Reading Substitutions in a Nanobody Against Thioredoxin

The target is thioredoxin from Bacillaceae: MQQVTKEQLQQSNYFLYIYTPLCGTCNLAKSMLLKMEQMQKQELFLEMNASLHPEFMQTYQIESVPCLLIKKDGELVEKMYAFRDVANIYQHLIMHRPELFSFQ

The starting nanobody, numbered sequentially along its chain, is: ELQLVESGGGLVQAGGSLTVSCAASGFNFLISVLGWSRQAPGKERELVAMITPTGGTLYADTVEGRFTISRDNAKNTLYLQMNSLKPEDTAMYYCVALVLRISSRRPDVYTYWGQGTQVTVSG

The predicted pose of the binder on its target:
Amino acid sequence: MQQVTKEQLQQSNYFLYIYTPLCGTCNLAKSMLLKMEQMQKQELFLEMNASLHPEFMQTYQIESVPCLLIKKDGELVEKMYAFRDVANIYQHLIMHRPELFSFQ
Amino acid sequence: ELQLVESGGGLVQAGGSLTVSCAASGFNFLISVLGWSRQAPGKERELVAMITPTGGTLYADTVEGRFTISRDNAKNTLYLQMNSLKPEDTAMYYCVALVLRISSRRPDVYTYWGQGTQVTVSG
Repeated sequence: MQQVTKEQLQQSNYFLYIYTPLCGTCNLAKSMLLKMEQMQKQELFLEMNASLHPEFMQTYQIESVPCLLIKKDGELVEKMYAFRDVANIYQHLIMHRPELFSFQ
Repeated sequence: ELQLVESGGGLVQAGGSLTVSCAASGFNFLISVLGWSRQAPGKERELVAMITPTGGTLYADTVEGRFTISRDNAKNTLYLQMNSLKPEDTAMYYCVALVLRISSRRPDVYTYWGQGTQVTVSG
């Protein structure tokens, strides 16, 4: 999982995982996202340390970590704060971006 | 209509092996993401394994290296091979399908569950 760059934040579509260091629930959430990338054999997520990006947190009104931010076609379509399990997260991603997951 | 029917559960001794199956109908199996979840008495439901249409797999840490998920697209059947079984693997095992439905309101992904098959590991 790669740290997000300034250029990547300008893209129209991304999944952004937002965390802080020393956050236990963040570690569990990240492990779920990494398992999902392994299952898909595909890099899906960018990551951001919230402590290093206070302006971004304020602009996008990120209320807590861990958070998965879903951007589609230039629009923020979901801020996910609940990381229940991989199947639940997968369902939310497919709902917004079915083309990434080989659904026809 | 849409059906997920599990079978193959039973009683097995610790260290033993068992295969459970899920016969699926009423949806496009070939393009669906499939999985197994389990629920032991008094515990929350746990995702055990998933498999994608392209054959990518995922396992819970508690079963990795012991369980193998597979799919037979010709028979519309999902399998879970369980080896080196432990008493803590005792649970009701449910077939899970993530199915894309396009409705008049919106496209959506629905999670469907079977009735379950009981696996009991003694010893």

All structures and binding outcomes here are predicted by computer, not measured in a laboratory.

The first design makes the substitution G56A in CDR2 of the starting nanobody, our initial parent. Its predicted effect is to reduce affinity. Gly56 only grazes the target's Met39, yet with alanine there the binder cannot be placed reliably on the target. Glycine fits tight spaces and unusual backbone angles, so even a methyl group may crowd or strain this loop. We keep Gly56.

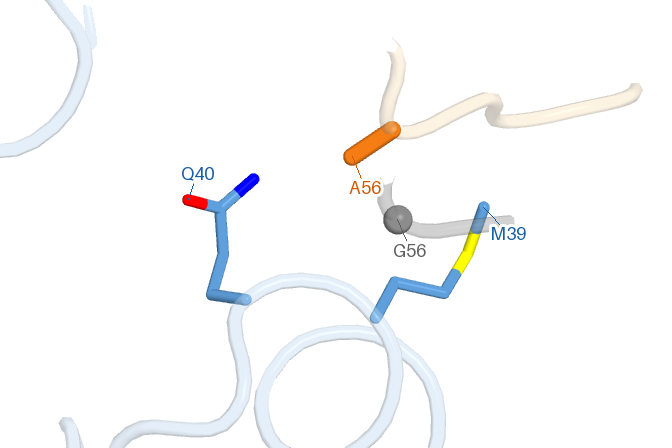
G56A beside target Met39 and Gln40, with the old side chain in gray, the new one in orange and target residues in blue. Here and below, any dashes link polar atoms that lie close in one sampled model; only those that persist from model to model count as bonds in the text.

Once Y110T is made in CDR3, binding is expected to increase relative to the parent. Tyrosine and threonine both make only marginal contact with target Gln91, but the binder's Leu98 gains packing against target Ala87 and Gln91. The benefit is probably indirect: removing a bulky ring may let the loop settle against that helix. This design becomes the parent.

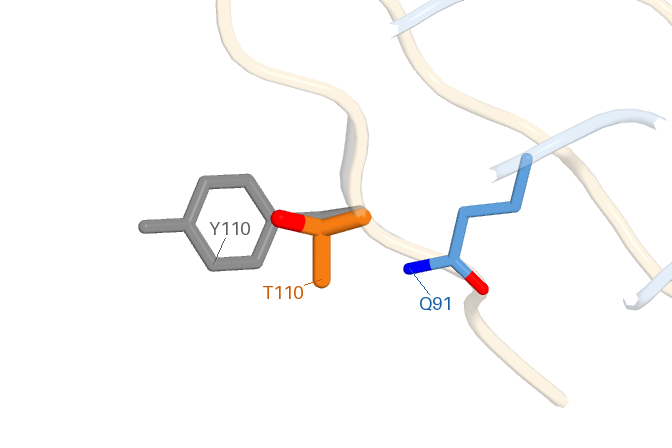
Y110T with target Gln91.

For L58E, in CDR2, the predicted strength of binding shrinks sharply. Leu58 rests against target Lys35, Met39 and Val86, while the glutamate design has no dependable bound arrangement. A nearby lysine might seem to invite a negative charge, but the patch is mostly nonpolar, and stripping water from a carboxylate there probably costs more than a salt bridge could repay. Leucine stays.

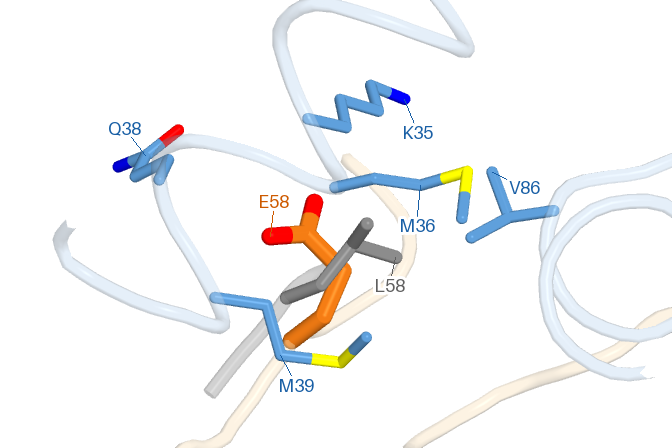
L58E among target Lys35, Met36, Gln38, Met39 and Val86.

I read S32G, in CDR1, as a predicted gain for binding. Ser32 has no consistent contact with the target, and Gly32 only brushes its Ser102 and Phe103. The neighbours change more: binder Leu30 now packs against target Phe103 and Gln104, and binder Ile31 forms a backbone-to-backbone hydrogen bond with that same Gln104. Glycine's flexibility plausibly lets CDR1 lie along the target's C-terminal tail. We carry S32G forward.

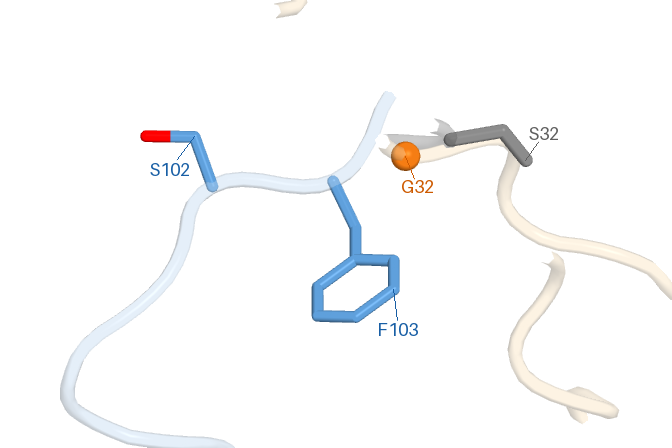
S32G near target Ser102 and Phe103.

With I31T, also in CDR1, the binder is expected to bind much less tightly. The backbone hydrogen bond to target Gln104 disappears, and Thr31 merely skims target Phe103. Binder Leu30 loses its hold on both of those residues, and binder Pro53 leaves target Ser102. New packing between binder Val33 and target Phe103 does not compensate. Isoleucine's side chain seems to position the loop so that its backbone can bond, and we retain it.

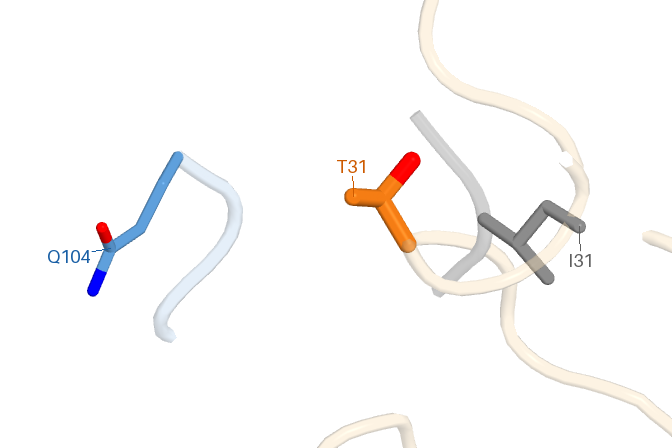
I31T beside target Gln104.

Now compare I31S with the same parent: the variant is predicted to bind far more weakly. It loses the same hydrogen bond and tail packing as the threonine design, and binder Val33 again picks up target Phe103. Threonine is beta-branched like isoleucine and serine is not, so their shared result suggests that nonpolar bulk is what is missing. The parent stands.

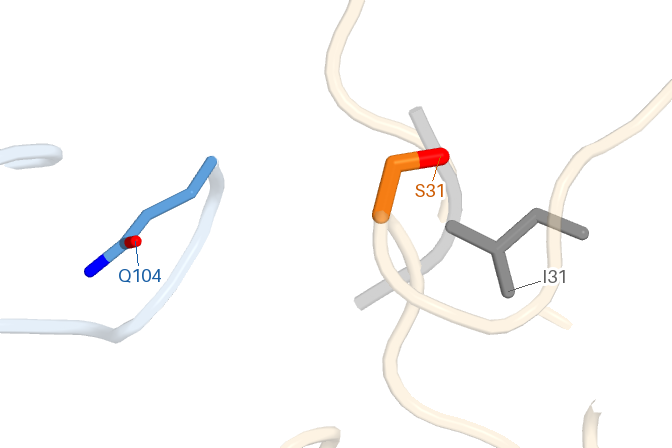
I31S beside target Gln104.

T52N, in CDR2, is predicted to be roughly affinity-neutral. Thr52 leans on target Met39, whereas Asn52 hydrogen-bonds to that residue's backbone and to target Gln40. Polar groups must give up water to bond with each other, so trading packing for hydrogen bonds can plausibly come out even. The parent keeps threonine.

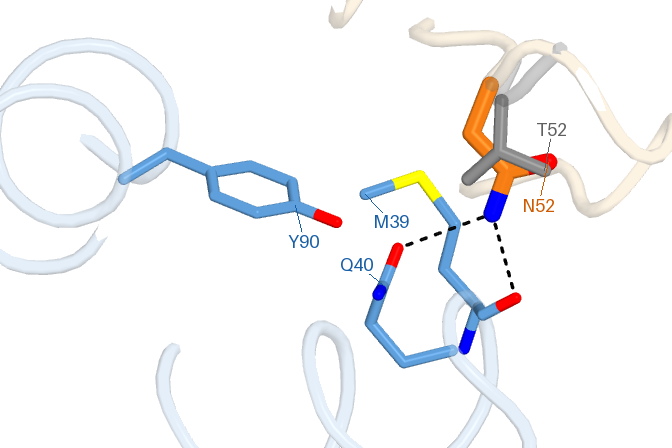
T52N with target Met39, Gln40 and Tyr90.

Once L98V is introduced in CDR3, binding is expected to rise greatly over the parent. In this parent, Leu98 contacts target Tyr90 and Gln91; Val98 meets both and Ala87 as well. Farther away, binder Glu44 gains a salt bridge to target Arg84, and binder Leu47 and Leu58 reach target Met32. Binder Leu58 also gives up target Val86, and binder Asn73 loses target Gln104. Such scattered changes suggest that the shorter side chain lets the whole nanobody seat itself better on the helices. This is the new parent.

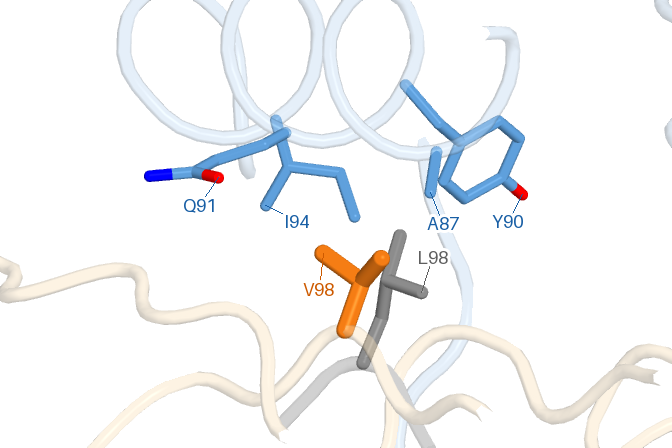
L98V facing target Ala87, Tyr90, Gln91 and Ile94.

For T52N on this new parent, the computed strength of binding grows. Asn52 again hydrogen-bonds to the target's Met39 backbone and Gln40, but now it also preserves the Met39 packing that threonine provides. Binder Val98 loses contact with target Tyr90. The two T52N designs differ only by L98V, so the value of asparagine depends on its background, perhaps through how the binder sits. We adopt T52N.

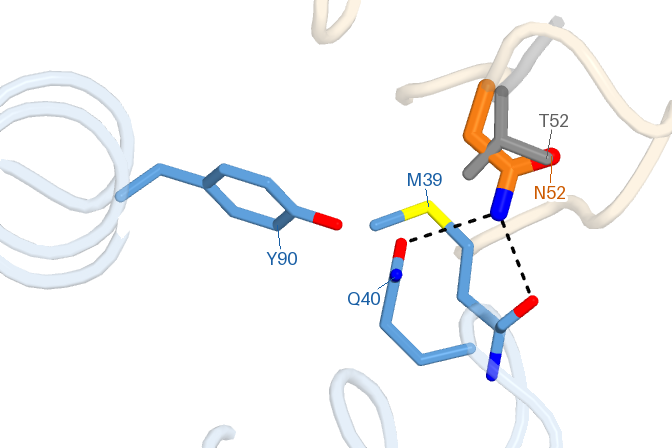
T52N in the Val98 background, with target Met39, Gln40 and Tyr90.

As I see it, M50G in CDR2 is a predicted loss for binding. Met50 lies against target Val86 and Ala87, while Gly50 is left with a faint contact to target Met39. Binder Leu47 and Leu58 both lose target Met32, and a salt bridge from binder Glu64 to target Lys35 breaks. Deleting the side chain likely leaves a hollow that loosens the surrounding interface. Methionine remains.

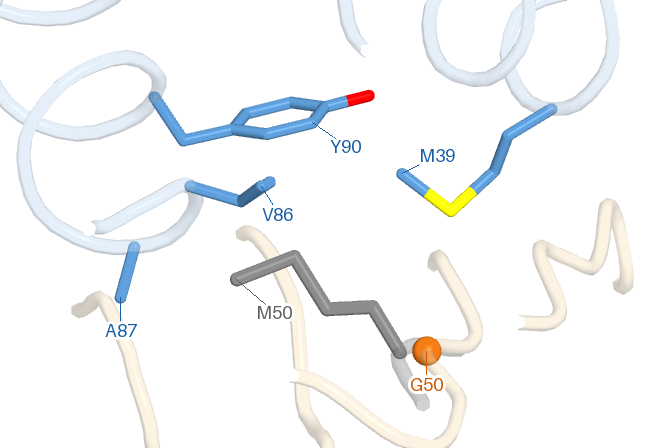
M50G among target Met39, Val86, Ala87 and Tyr90.

With V33P in CDR1, the binder is expected to bind less tightly. Val33 spans target Met39 and Tyr90, but proline keeps only Tyr90. Binder Met50 shifts from target Ala87 to Tyr90, and at target Gln104 the hydrogen bond from binder Arg71 gives way to bonding and packing from binder Asn73. Proline restricts the backbone and lacks an amide hydrogen, which may distort a position that links two target helices. We keep valine.

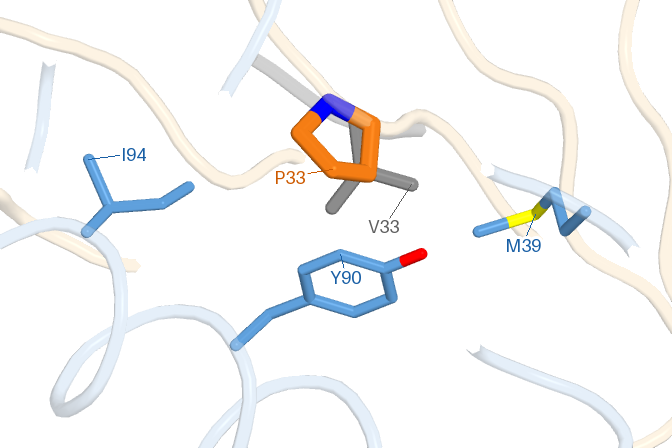
V33P with target Met39, Tyr90 and Ile94.

So, M50I versus the parent: the variant is modelled as a far weaker binder. Methionine's packing on target Val86 and Ala87 gives way to a complex too uncertain to interpret. Isoleucine is similarly sized and nonpolar, but it branches near the backbone and may clash where a slender methionine fits. Together with the glycine result, this suggests that the site needs both filling and the appropriate shape. Met50 stays.

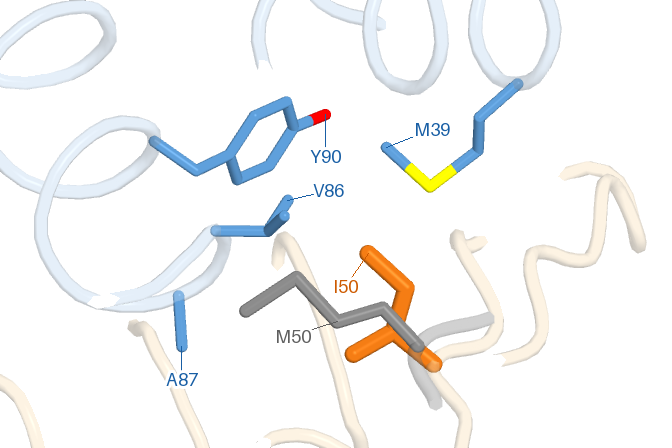
M50I among target Met39, Val86, Ala87 and Tyr90.

For V109A in CDR3, the prediction is essentially affinity-neutral. Alanine retains valine's backbone hydrogen bond to target Gln91 and its packing on target Gln91, Ile94 and Met95. Binder Val98 gains target Tyr90 and Ile94, while binder Leu30 loses target Gln104. A small nonpolar side chain appears sufficient here, but with no clear advantage the parent is unchanged.

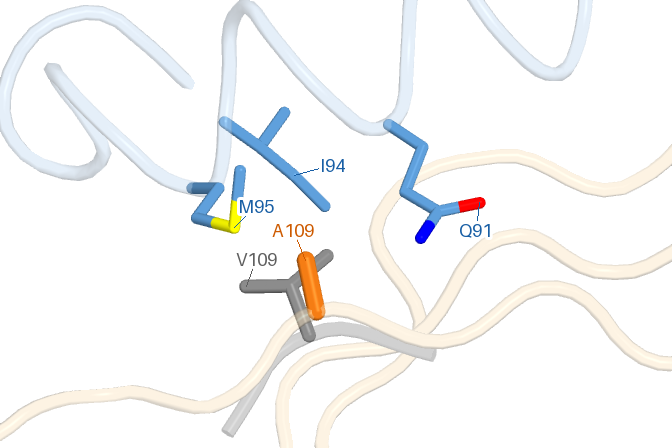
V109A against target Gln91, Ile94 and Met95.

Once I31T is applied to the present parent, binding is expected to fall steeply. The backbone bond to target Gln104 again gives way to a glancing contact with target Phe103, and binder Leu30 comes off the tail. Binder Val33 exchanges target Met39 for Phe103, and binder Met50 adds target Tyr90. Unlike T52N, this substitution has the same outcome in both backgrounds, supporting a structural role for Ile31, which we keep.

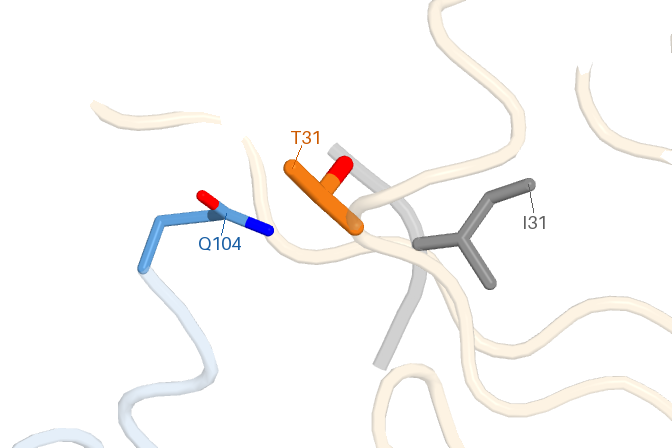
I31T in the Asn52 and Val98 background, with target Gln104.

For L100M in CDR3, the predicted strength of binding holds about steady. Leucine contacts target Phe103, and methionine does so while also reaching target Pro98. Either nonpolar chain seems able to cover the aromatic ring, and an added contact need not mean added affinity. Leu100 stays.

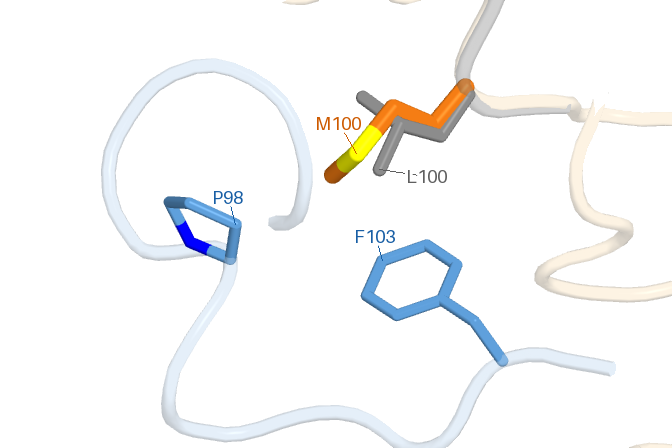
L100M near target Pro98 and Phe103.

I take L30H, in CDR1, to be a non-event for predicted binding. Leu30 touches target Phe103 and Gln104, whereas histidine keeps only Phe103. Packing against Gln104 from this position therefore looks dispensable. The substitution is not carried forward.

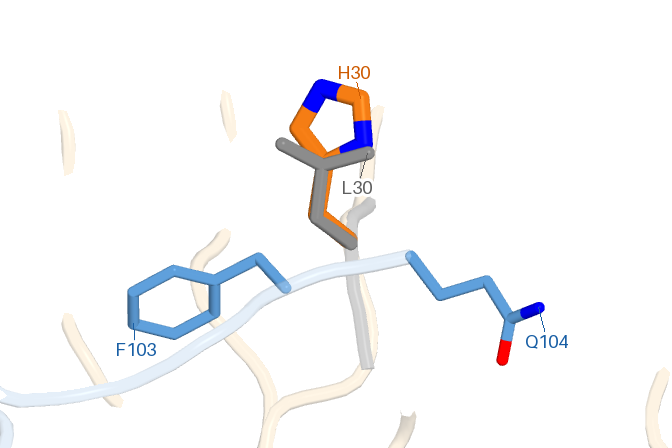
L30H beside target Phe103 and Gln104.

With L30S, the binder is expected to bind about as tightly as the parent. Even small, polar serine maintains contact with target Phe103 while giving up Gln104. Serine is costly at binder position 31 and tolerated at 30, so adjacent positions can make very different demands. The parent keeps Leu30.

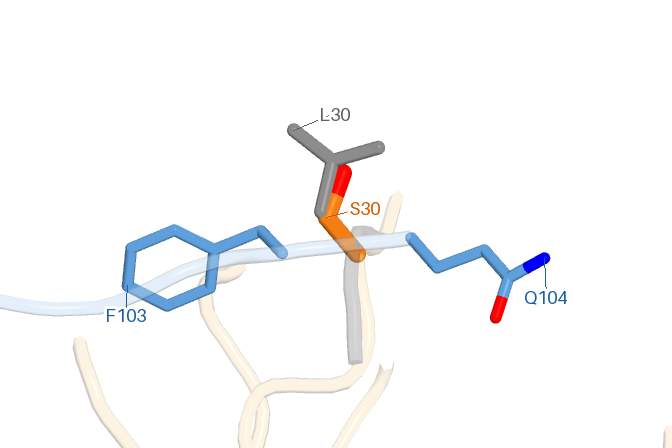
L30S beside target Phe103 and Gln104.

Set P53E, in CDR2, against the parent, and the variant is predicted to bind more weakly. Both residues pack against target Ser102, Phe103 and Gln104, so the contacts do not explain the difference. Losing proline's rigidity or placing a negative charge near the target's C terminus are possible causes. We retain proline.

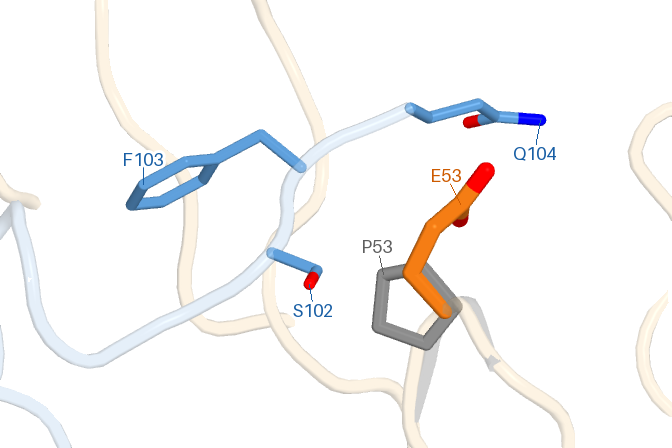
P53E along target Ser102, Phe103 and Gln104.

T54N, also in CDR2, is computed to be about affinity-neutral. Thr54 scarcely reaches target Ser102, while Asn54 forms a hydrogen bond to it. A bond to a loop serine may be worth little more than the bonds to water it replaces. Threonine stays.

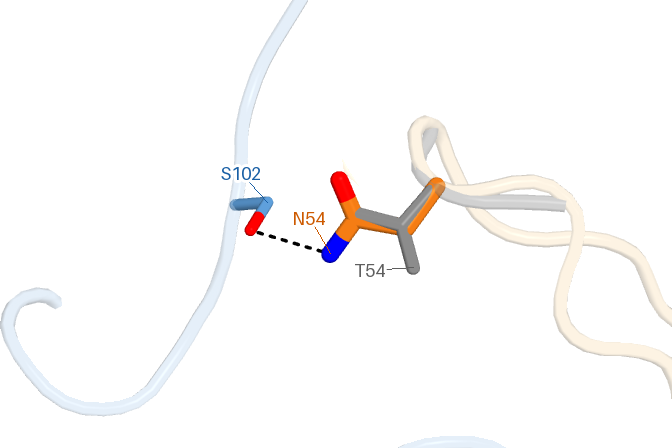
T54N with target Ser102.

The best design overall combines S32G, T52N, L98V and Y110T. It is predicted to bind far more strongly than the starting nanobody, and its interface is modelled with confidence.

Its sequence is: ELQLVESGGGLVQAGGSLTVSCAASGFNFLIGVLGWSRQAPGKERELVAMINPTGGTLYADTVEGRFTISRDNAKNTLYLQMNSLKPEDTAMYYCVAVVLRISSRRPDVTTYWGQGTQVTVSG

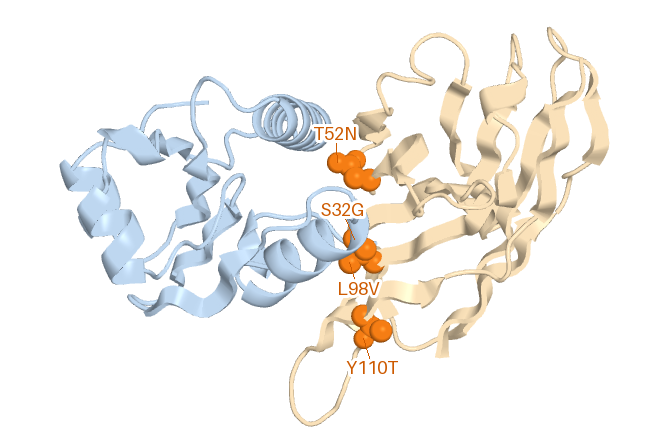
The whole final complex, with the target in pale blue, the binder in pale orange and the side chains that differ from the start as orange spheres.

What does this target want from a binder? The predictions favor a well-fitted nonpolar surface over its helices, around target Met32, Met39, Val86, Ala87 and Tyr90. The binder supplies this through Val33, Leu47, an unbranched Met50, Leu58 and a compact Val98, with valine or alanine at 109 covering target Ile94 and Met95. Polar contacts complete the site. Binder Asn52, favored in the presence of Val98, bonds to the target's Met39 backbone and Gln40. Binder Asp61, Glu64 and the Tyr59 backbone engage target Lys35, while binder Thr111 and the backbone at 109 engage target Gln91, though the worth of these last two groups of bonds is not tested separately.

Along the target's tail, the predictions favor a binder with bulky, nonpolar Ile31 next to flexible Gly32, allowing the backbone bond to target Gln104, and with proline at 53. Elsewhere in the binder, they prefer glycine to alanine at 56 and threonine to tyrosine at 110, while positions 30, 54 and 100 tolerate the alternatives tried. They argue against small polar residues at 31, proline at 33, glutamate at 53 or 58, and either emptying position 50 or branching it near the backbone.